Q: What surface of the target does the binder cover?

A: The target is subunit F of a clostridial V-type ATP synthase. The binder, a 63-residue minibinder with two helices, lies across a largely hydrophobic face made of strands and the helices and loops around them. All structures and binding effects here are computed, not measured.

Q: These are the sequences.

Target: MAGQIAVVGPKDAVLAFRALGVTVAPAREPEAVSQAIFRLAKEGYAVIFVTEEEAEGAKEMIARFAAEPLPAIIPIPGASGANGFGMRAVRANVEKAVGVDILLEKKGEE

Starting binder: SEEEAEKKKLRIYSAIREDLEEMIRLLQEARKSDDEEEIRRLFAELRKKKREIEEKVEEALKS

Co-folded model of the target and the binder:
Amino acid sequence: MAGQIAVVGPKDAVLAFRALGVTVAPAREPEAVSQAIFRLAKEGYAVIFVTEEEAEGAKEMIARFAAEPLPAIIPIPGASGANGFGMRAVRANVEKAVGVDILLEKKGEE
Amino acid sequence: SEEEAEKKKLRIYSAIREDLEEMIRLLQEARKSDDEEEIRRLFAELRKKKREIEEKVEEALKS
């Protein structure tokens, strides 16, 4: 079976995932990012992580999969998140996309 | 339907959220490290988290 997880983003952001044996698709330009997402979805990956900046450029392609049960396309921090900002961005982007913790976090954020 | 698809994706995210956050944290630590032994230890943990995520994704797909 193909792997369940793949990562799309610039080479410098996805290199560590390749070392873990995760399928990676290096891409930076919006069109290349969109093509990588489409290809990986057709190959049957259940989860596609996309670096957050690159996900912004591929919003239309990502939206095409909103009605599909798979893949789950999850924005993650890129290499520029070398300090704590990247972790916060992962939470915010995923919560915004799926809506779960945004409702719960609203009460706690003040 | 679109709602059922969103619920399934939400189930997947909920199942892996903690492991994903920890994996990202470990990756950032490995990037900052110059210690080969620490990097090796961090990658052993990362491989374990990757397997846990894969297992949890598989479990979520069954529901």

Each mutant is compared with the parent, the best design so far. What does R25Y+V57W do?

A: R25, in the binder's first helix, has no stable contact, while V57, in the second, rests on target V47. The pair is predicted to diminish binding sharply, and the mutant has no reliable pose. Tryptophan may be too bulky for the valine's place, though R25Y could also contribute.

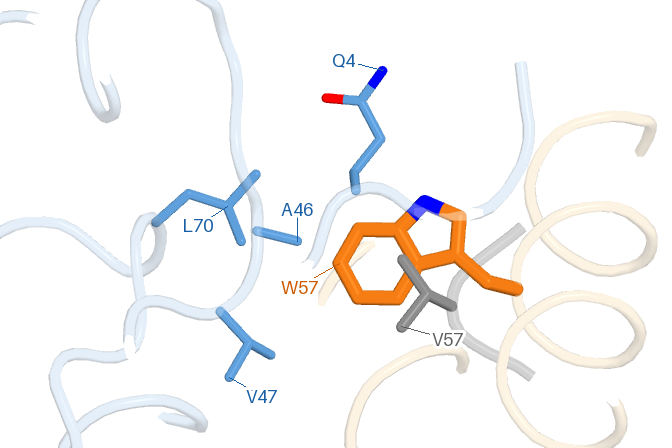
V57W near target Q4, A46, V47 and L70, with the old side chain gray, the new one orange and target residues blue. Throughout, dashed lines are the polar contacts of just the one model drawn; a bond that most other predictions lack is treated as absent in the text.

Q: What about I53F+V57F?

A: These second-helix residues touch the target's strands, I53 at I5 and V57 at V47. Predicted affinity falls steeply, and the binder cannot be placed with confidence. Both changes keep the site hydrophobic, so the trouble is probably shape: two rigid rings replace compact, branched side chains.

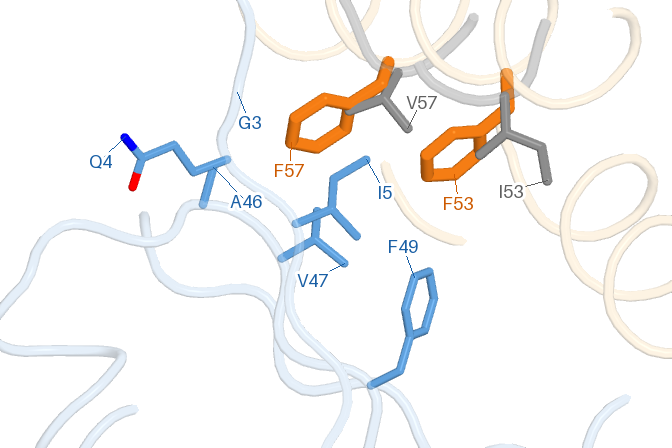
I53F and V57F beside target residues including I5, V47 and F49.

Q: And K32Y+V57S?

A: K32, in the first helix, makes no lasting contact, and V57 again starts against target V47. The combination is computed to be highly unfavorable, with no dependable pose. Serine is small and polar, so it may leave that hydrophobic spot poorly covered. Position 57 seems to need the right size and character, though each of its changes has a companion.

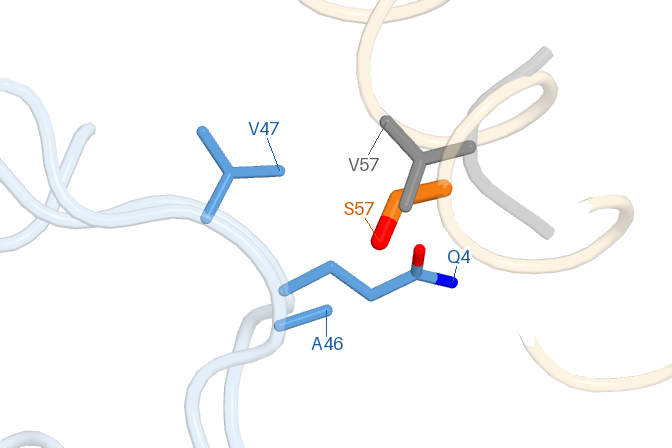
V57S with target Q4, A46 and V47.

Q: How does E2D+R47P fare?

A: E2, at the start of the first helix, meets target A67, and R47, in the second, grazes target L20. Predicted affinity drops a long way, and no trustworthy pose emerges. Proline is the likelier cause, because in mid-helix it removes a backbone hydrogen bond and tends to kink the chain.

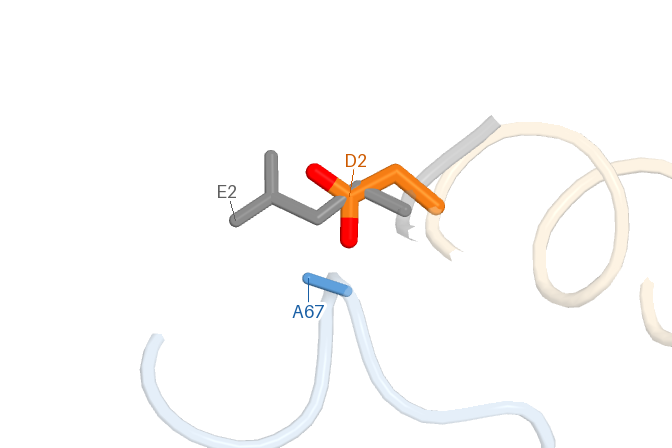
E2D next to target A67.

Q: What happens with A5I+E21N?

A: Both are in the first helix, where A5 lies against target A67 and E68 and E21 has no regular partner. This mutant is predicted to diminish binding. Yet I5 keeps the alanine's contacts and adds target P69, and binder K9 gains a hydrogen bond to the backbone of target P71. N21 stays out of contact. The contacts do not explain the loss.

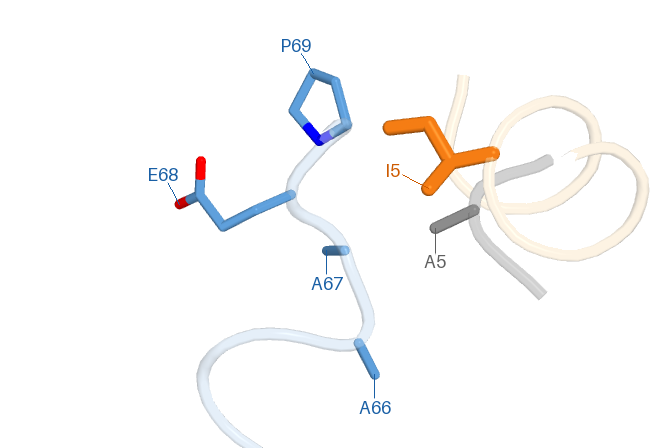
A5I beside target A66, A67, E68 and P69.

Q: What about S14L+Q28R?

A: Neither first-helix residue touches the target consistently. The pair is predicted to boost binding and becomes the parent. R28 brushes target P77, binder K9 gains contact with target P71, and L14 has no stable partner in this mutant. Leucine favors a helix more than serine does, which may help, but neither change can take the credit alone.

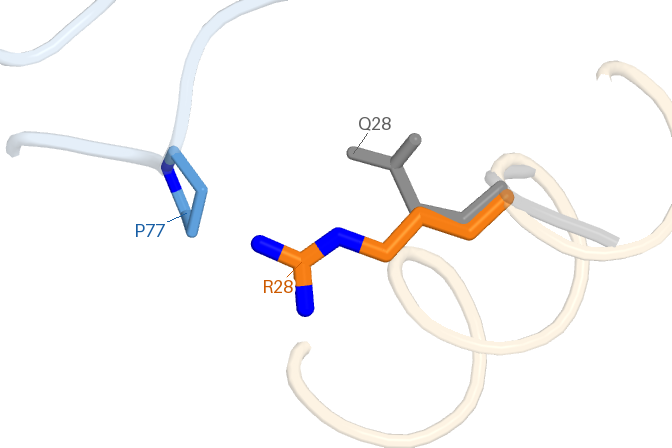
Q28R near target P77.

Q: And A5P+L61I?

A: In this parent, A5 contacts target E68 and P69, and L61, near the end of the second helix, contacts target A46 and L70. Predicted affinity is about unchanged, so the parent stays. P5 meets target A67 and E68, while I61 keeps only L70. Binder E54 gains target I5, and binder E2 loses target A67. Proline is probably easier to accommodate this near the start of a helix.

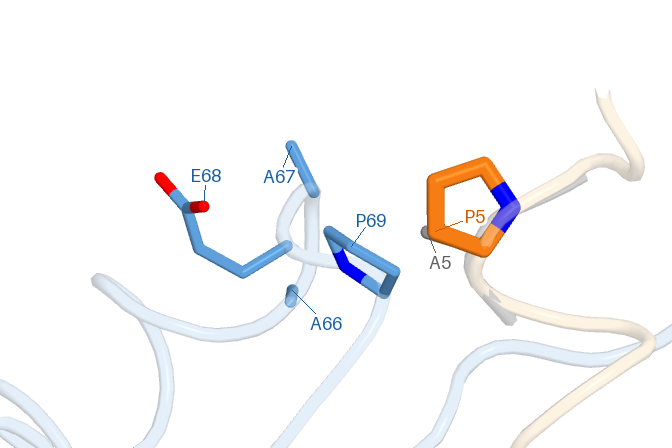
A5P alongside target A66, A67, E68 and P69.

Q: What does E21D+E22D do?

A: These first-helix glutamates have no persistent target contact. Shortening both is computed to be favorable, and this mutant is the new parent. The aspartates keep the negative charge and also stay clear of the target, so no direct contact accounts for the gain.

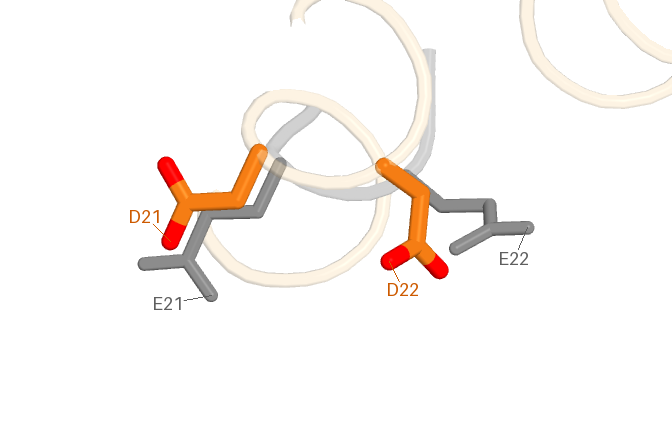
E21D and E22D, with no target residue close enough to be drawn.

Q: How about I24S+F43R?

A: I24, in the first helix, lightly touches target F17. F43, in the second, sits against target L20, V94 and V98. Predicted affinity falls dramatically, and the pose becomes uncertain. Both changes remove hydrophobic surface, and arginine brings a charge to a nonpolar patch, where it would probably be costly to bury.

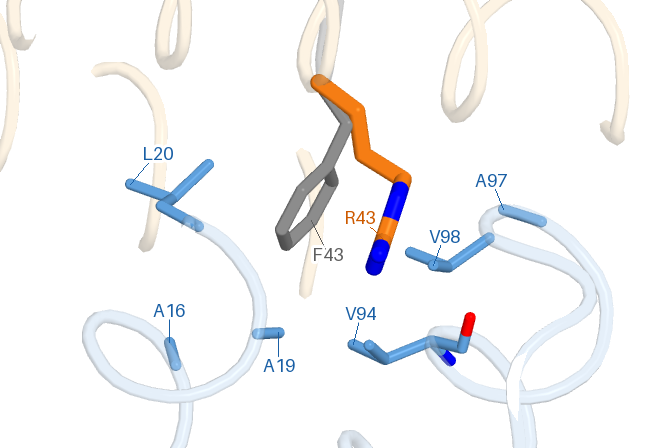
F43R among target residues including L20, V94 and V98.

Q: And R31K+R40A?

A: R31, late in the first helix, lies on target F85 and V90. R40, in the second, touches target A97 and hydrogen-bonds to its backbone. The mutant is computed to be unfavorable. The pose shifts, K31 bonds to the backbone of target D12, and A40 has no lasting contact. Binder E36, I39 and F43 lose target K96, A97 and V94, respectively. Alanine cannot replace arginine's side-chain hydrogen bond, which may loosen the hold on that target helix.

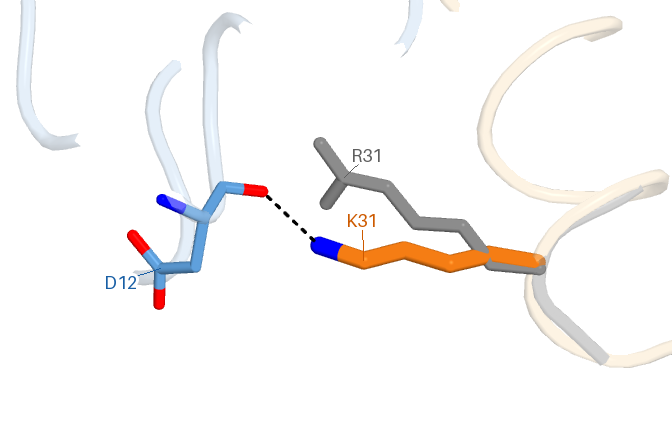
R31K beside target D12.

Q: What comes of E2S+E36W?

A: E2 touches target A67, and E36, early in the second helix, touches target K96. Together the changes are predicted to diminish binding. S2 only skims A67, and W36 finds no regular partner. Losing a negative charge near the target's lysine may matter, and the large ring brings no stable contact in return.

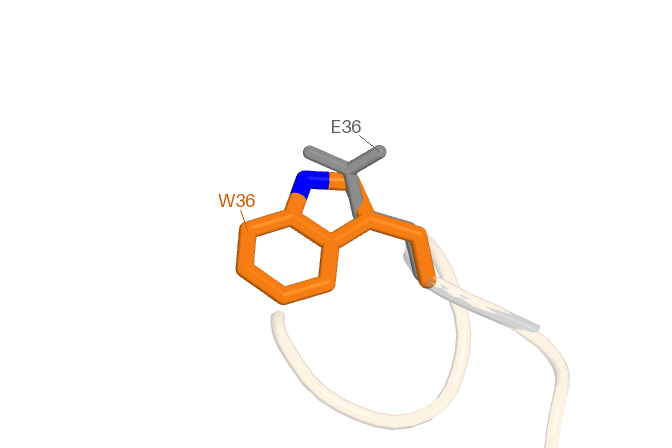
E36W, with no target residue near enough to be shown.

Q: What about L20Y+R40Y?

A: Binder L20, midway along the first helix, rests on target F49 and I76, and R40 has its backbone bond to target A97. Predicted affinity falls heavily. Y20 keeps both partners, adds target I74 and P75, and hydrogen-bonds to the P75 backbone, while binder K9 bonds to the backbone of target P71. But the pose shifts, Y40 has no stable contact, and binder I16 and I39 lose target F49 and A97, respectively. The larger ring at 20 may displace its neighbors, although the other mutant lacking R40 shifts too.

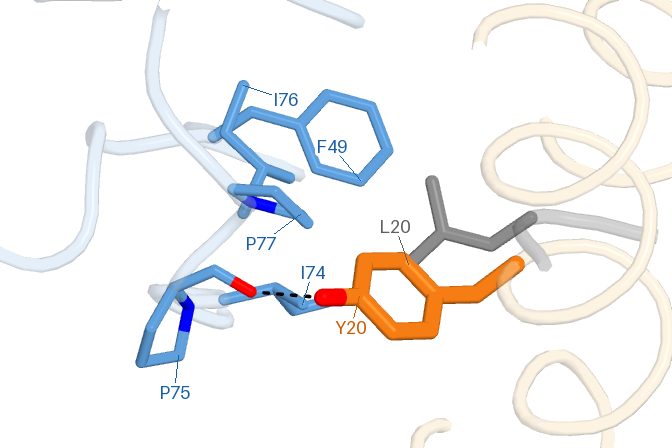
L20Y with target F49, I74, P75, I76 and P77.

Q: And K8L+L46A?

A: K8, in the first helix, just reaches target P69, and L46, in the second, contacts target L20. Predicted affinity rises, making this the parent. L8 settles against target P69 and L70, and A46 still touches target L20. Binder I24, L27 and F43 gain target I76, L20 and A19, respectively, while binder K9 loses target P71. Leucine plausibly suits those nonpolar loop residues better than lysine, and alanine may let nearby side chains move closer. The two effects cannot be separated.

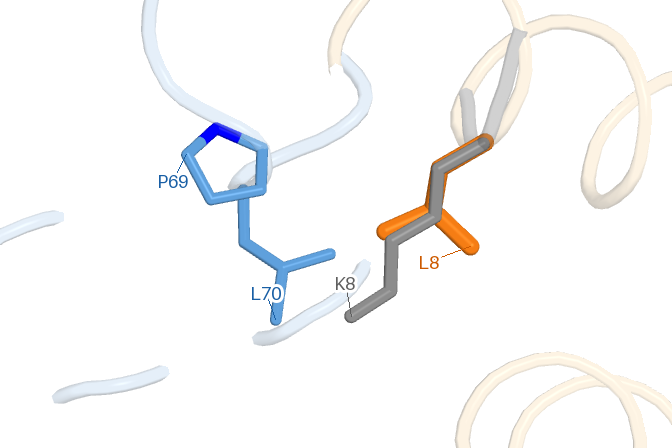
K8L next to target P69 and L70.

Q: What does K9M+V57L do?

A: K9, in the first helix, hydrogen-bonds to the backbone of target F65, A66 and E68 and touches target A72. V57 still sits on target V47. The pair is computed to be strongly unfavorable. M9 makes only faint contact with target A72, I73, I74 and V90, while L57 spreads over target Q4, I5 and V47. Methionine lacks the amino group that can cap backbone carbonyls at the end of a target helix, a likely cause. Still, every mutant that replaces V57 fares badly in the predictions, so leucine may share the blame.

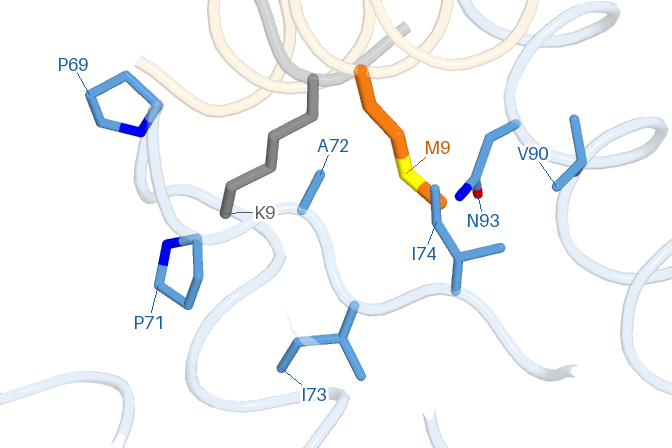
K9M among target residues including A72, I73, I74 and V90.

Q: How does Y13L+F43Y fare?

A: Y13, in the first helix, contacts target I74, V90 and V94, and F43 now lies on target A19. Predicted binding holds roughly level, and the parent is retained. L13 keeps only I74, Y43 keeps A19, and binder I12 loses target A72. Unlike arginine, tyrosine preserves the ring at 43, which may be why it is tolerated.

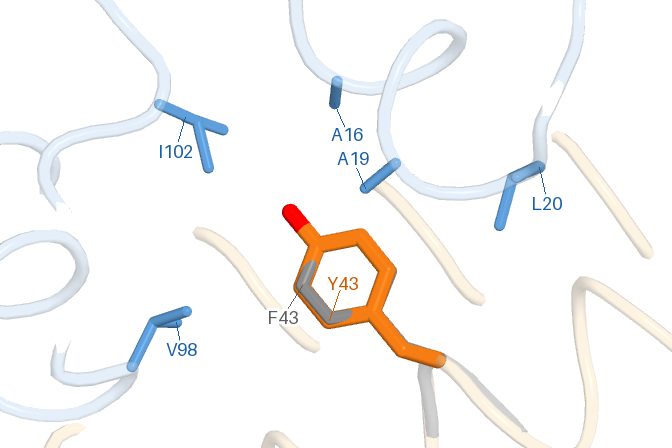
F43Y near target A16, A19, L20, V98 and I102.

Q: And K50Q+E54D?

A: Both are in the second helix. K50 stretches over target I5, L20 and V22, and E54 grazes target Q4 and I5. This mutant is predicted to diminish binding. Q50 retains only V22, and D54 keeps the same light contacts. Binder I24 gains target F85, and binder R28 gains target N83 and F85. However, binder I12 loses target A72, and binder R31 loses its bond to target D12. Lysine's long hydrocarbon stem may cover this patch better than glutamine can.

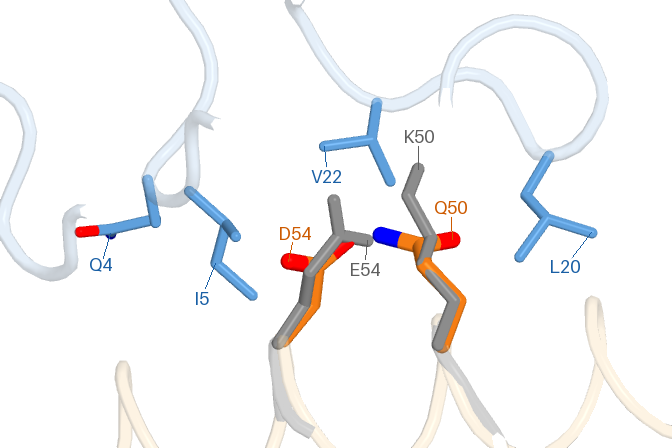
K50Q and E54D beside target Q4, I5, L20 and V22.

Q: Which design is best overall?

A: The one carrying K8L+S14L+E21D+E22D+Q28R+L46A. Its predicted affinity is far above that of the start, and its interface is modelled with confidence.

Its sequence: SEEEAEKLKLRIYLAIREDLDDMIRLLREARKSDDEEEIRRLFAEARKKKREIEEKVEEALKS

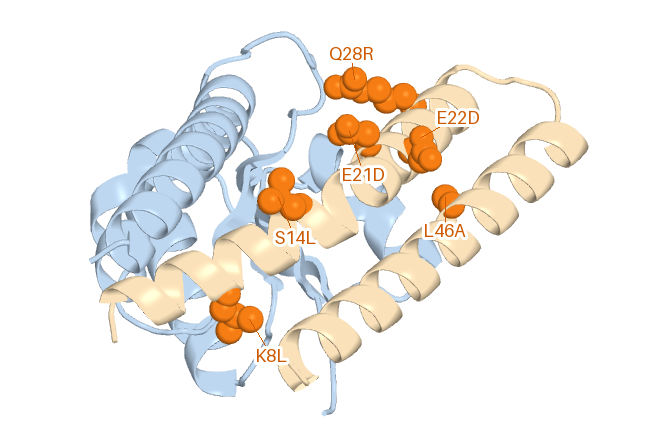
The whole final complex, with the target pale blue, the binder pale orange and side chains that differ from the start as orange spheres.

Q: What does this target want from a binder?

A: The predictions favor a well-fitted hydrophobic surface with a few basic side chains reaching the target's backbone, though paired changes leave each position's role an inference. On the first helix, they favor leucine at 8 against target P69 and L70, and lysine at 9 bonding to target F65, A66 and E68. Binder I16 and L20 cover target F49, and binder L27 covers target A16, F17 and L20. Binder Y13 and L14 meet target V94 in the final design, and binder R31 bonds to target D12. Aspartates at 21 and 22 are favored without touching the target.

On the second helix, the predictions favor an aromatic ring at 43 beside target A19, a small residue at 46, lysine at 50, and compact I53 and V57 against target I5 and V47. R40 seems worth keeping, although it has no stable contact in the final design. They argue against replacing K9 or V57, putting rings at 20 or 53, making 24 and 43 polar, and placing proline in mid-helix. Extra contacts at one position need not raise predicted affinity, especially when others are lost.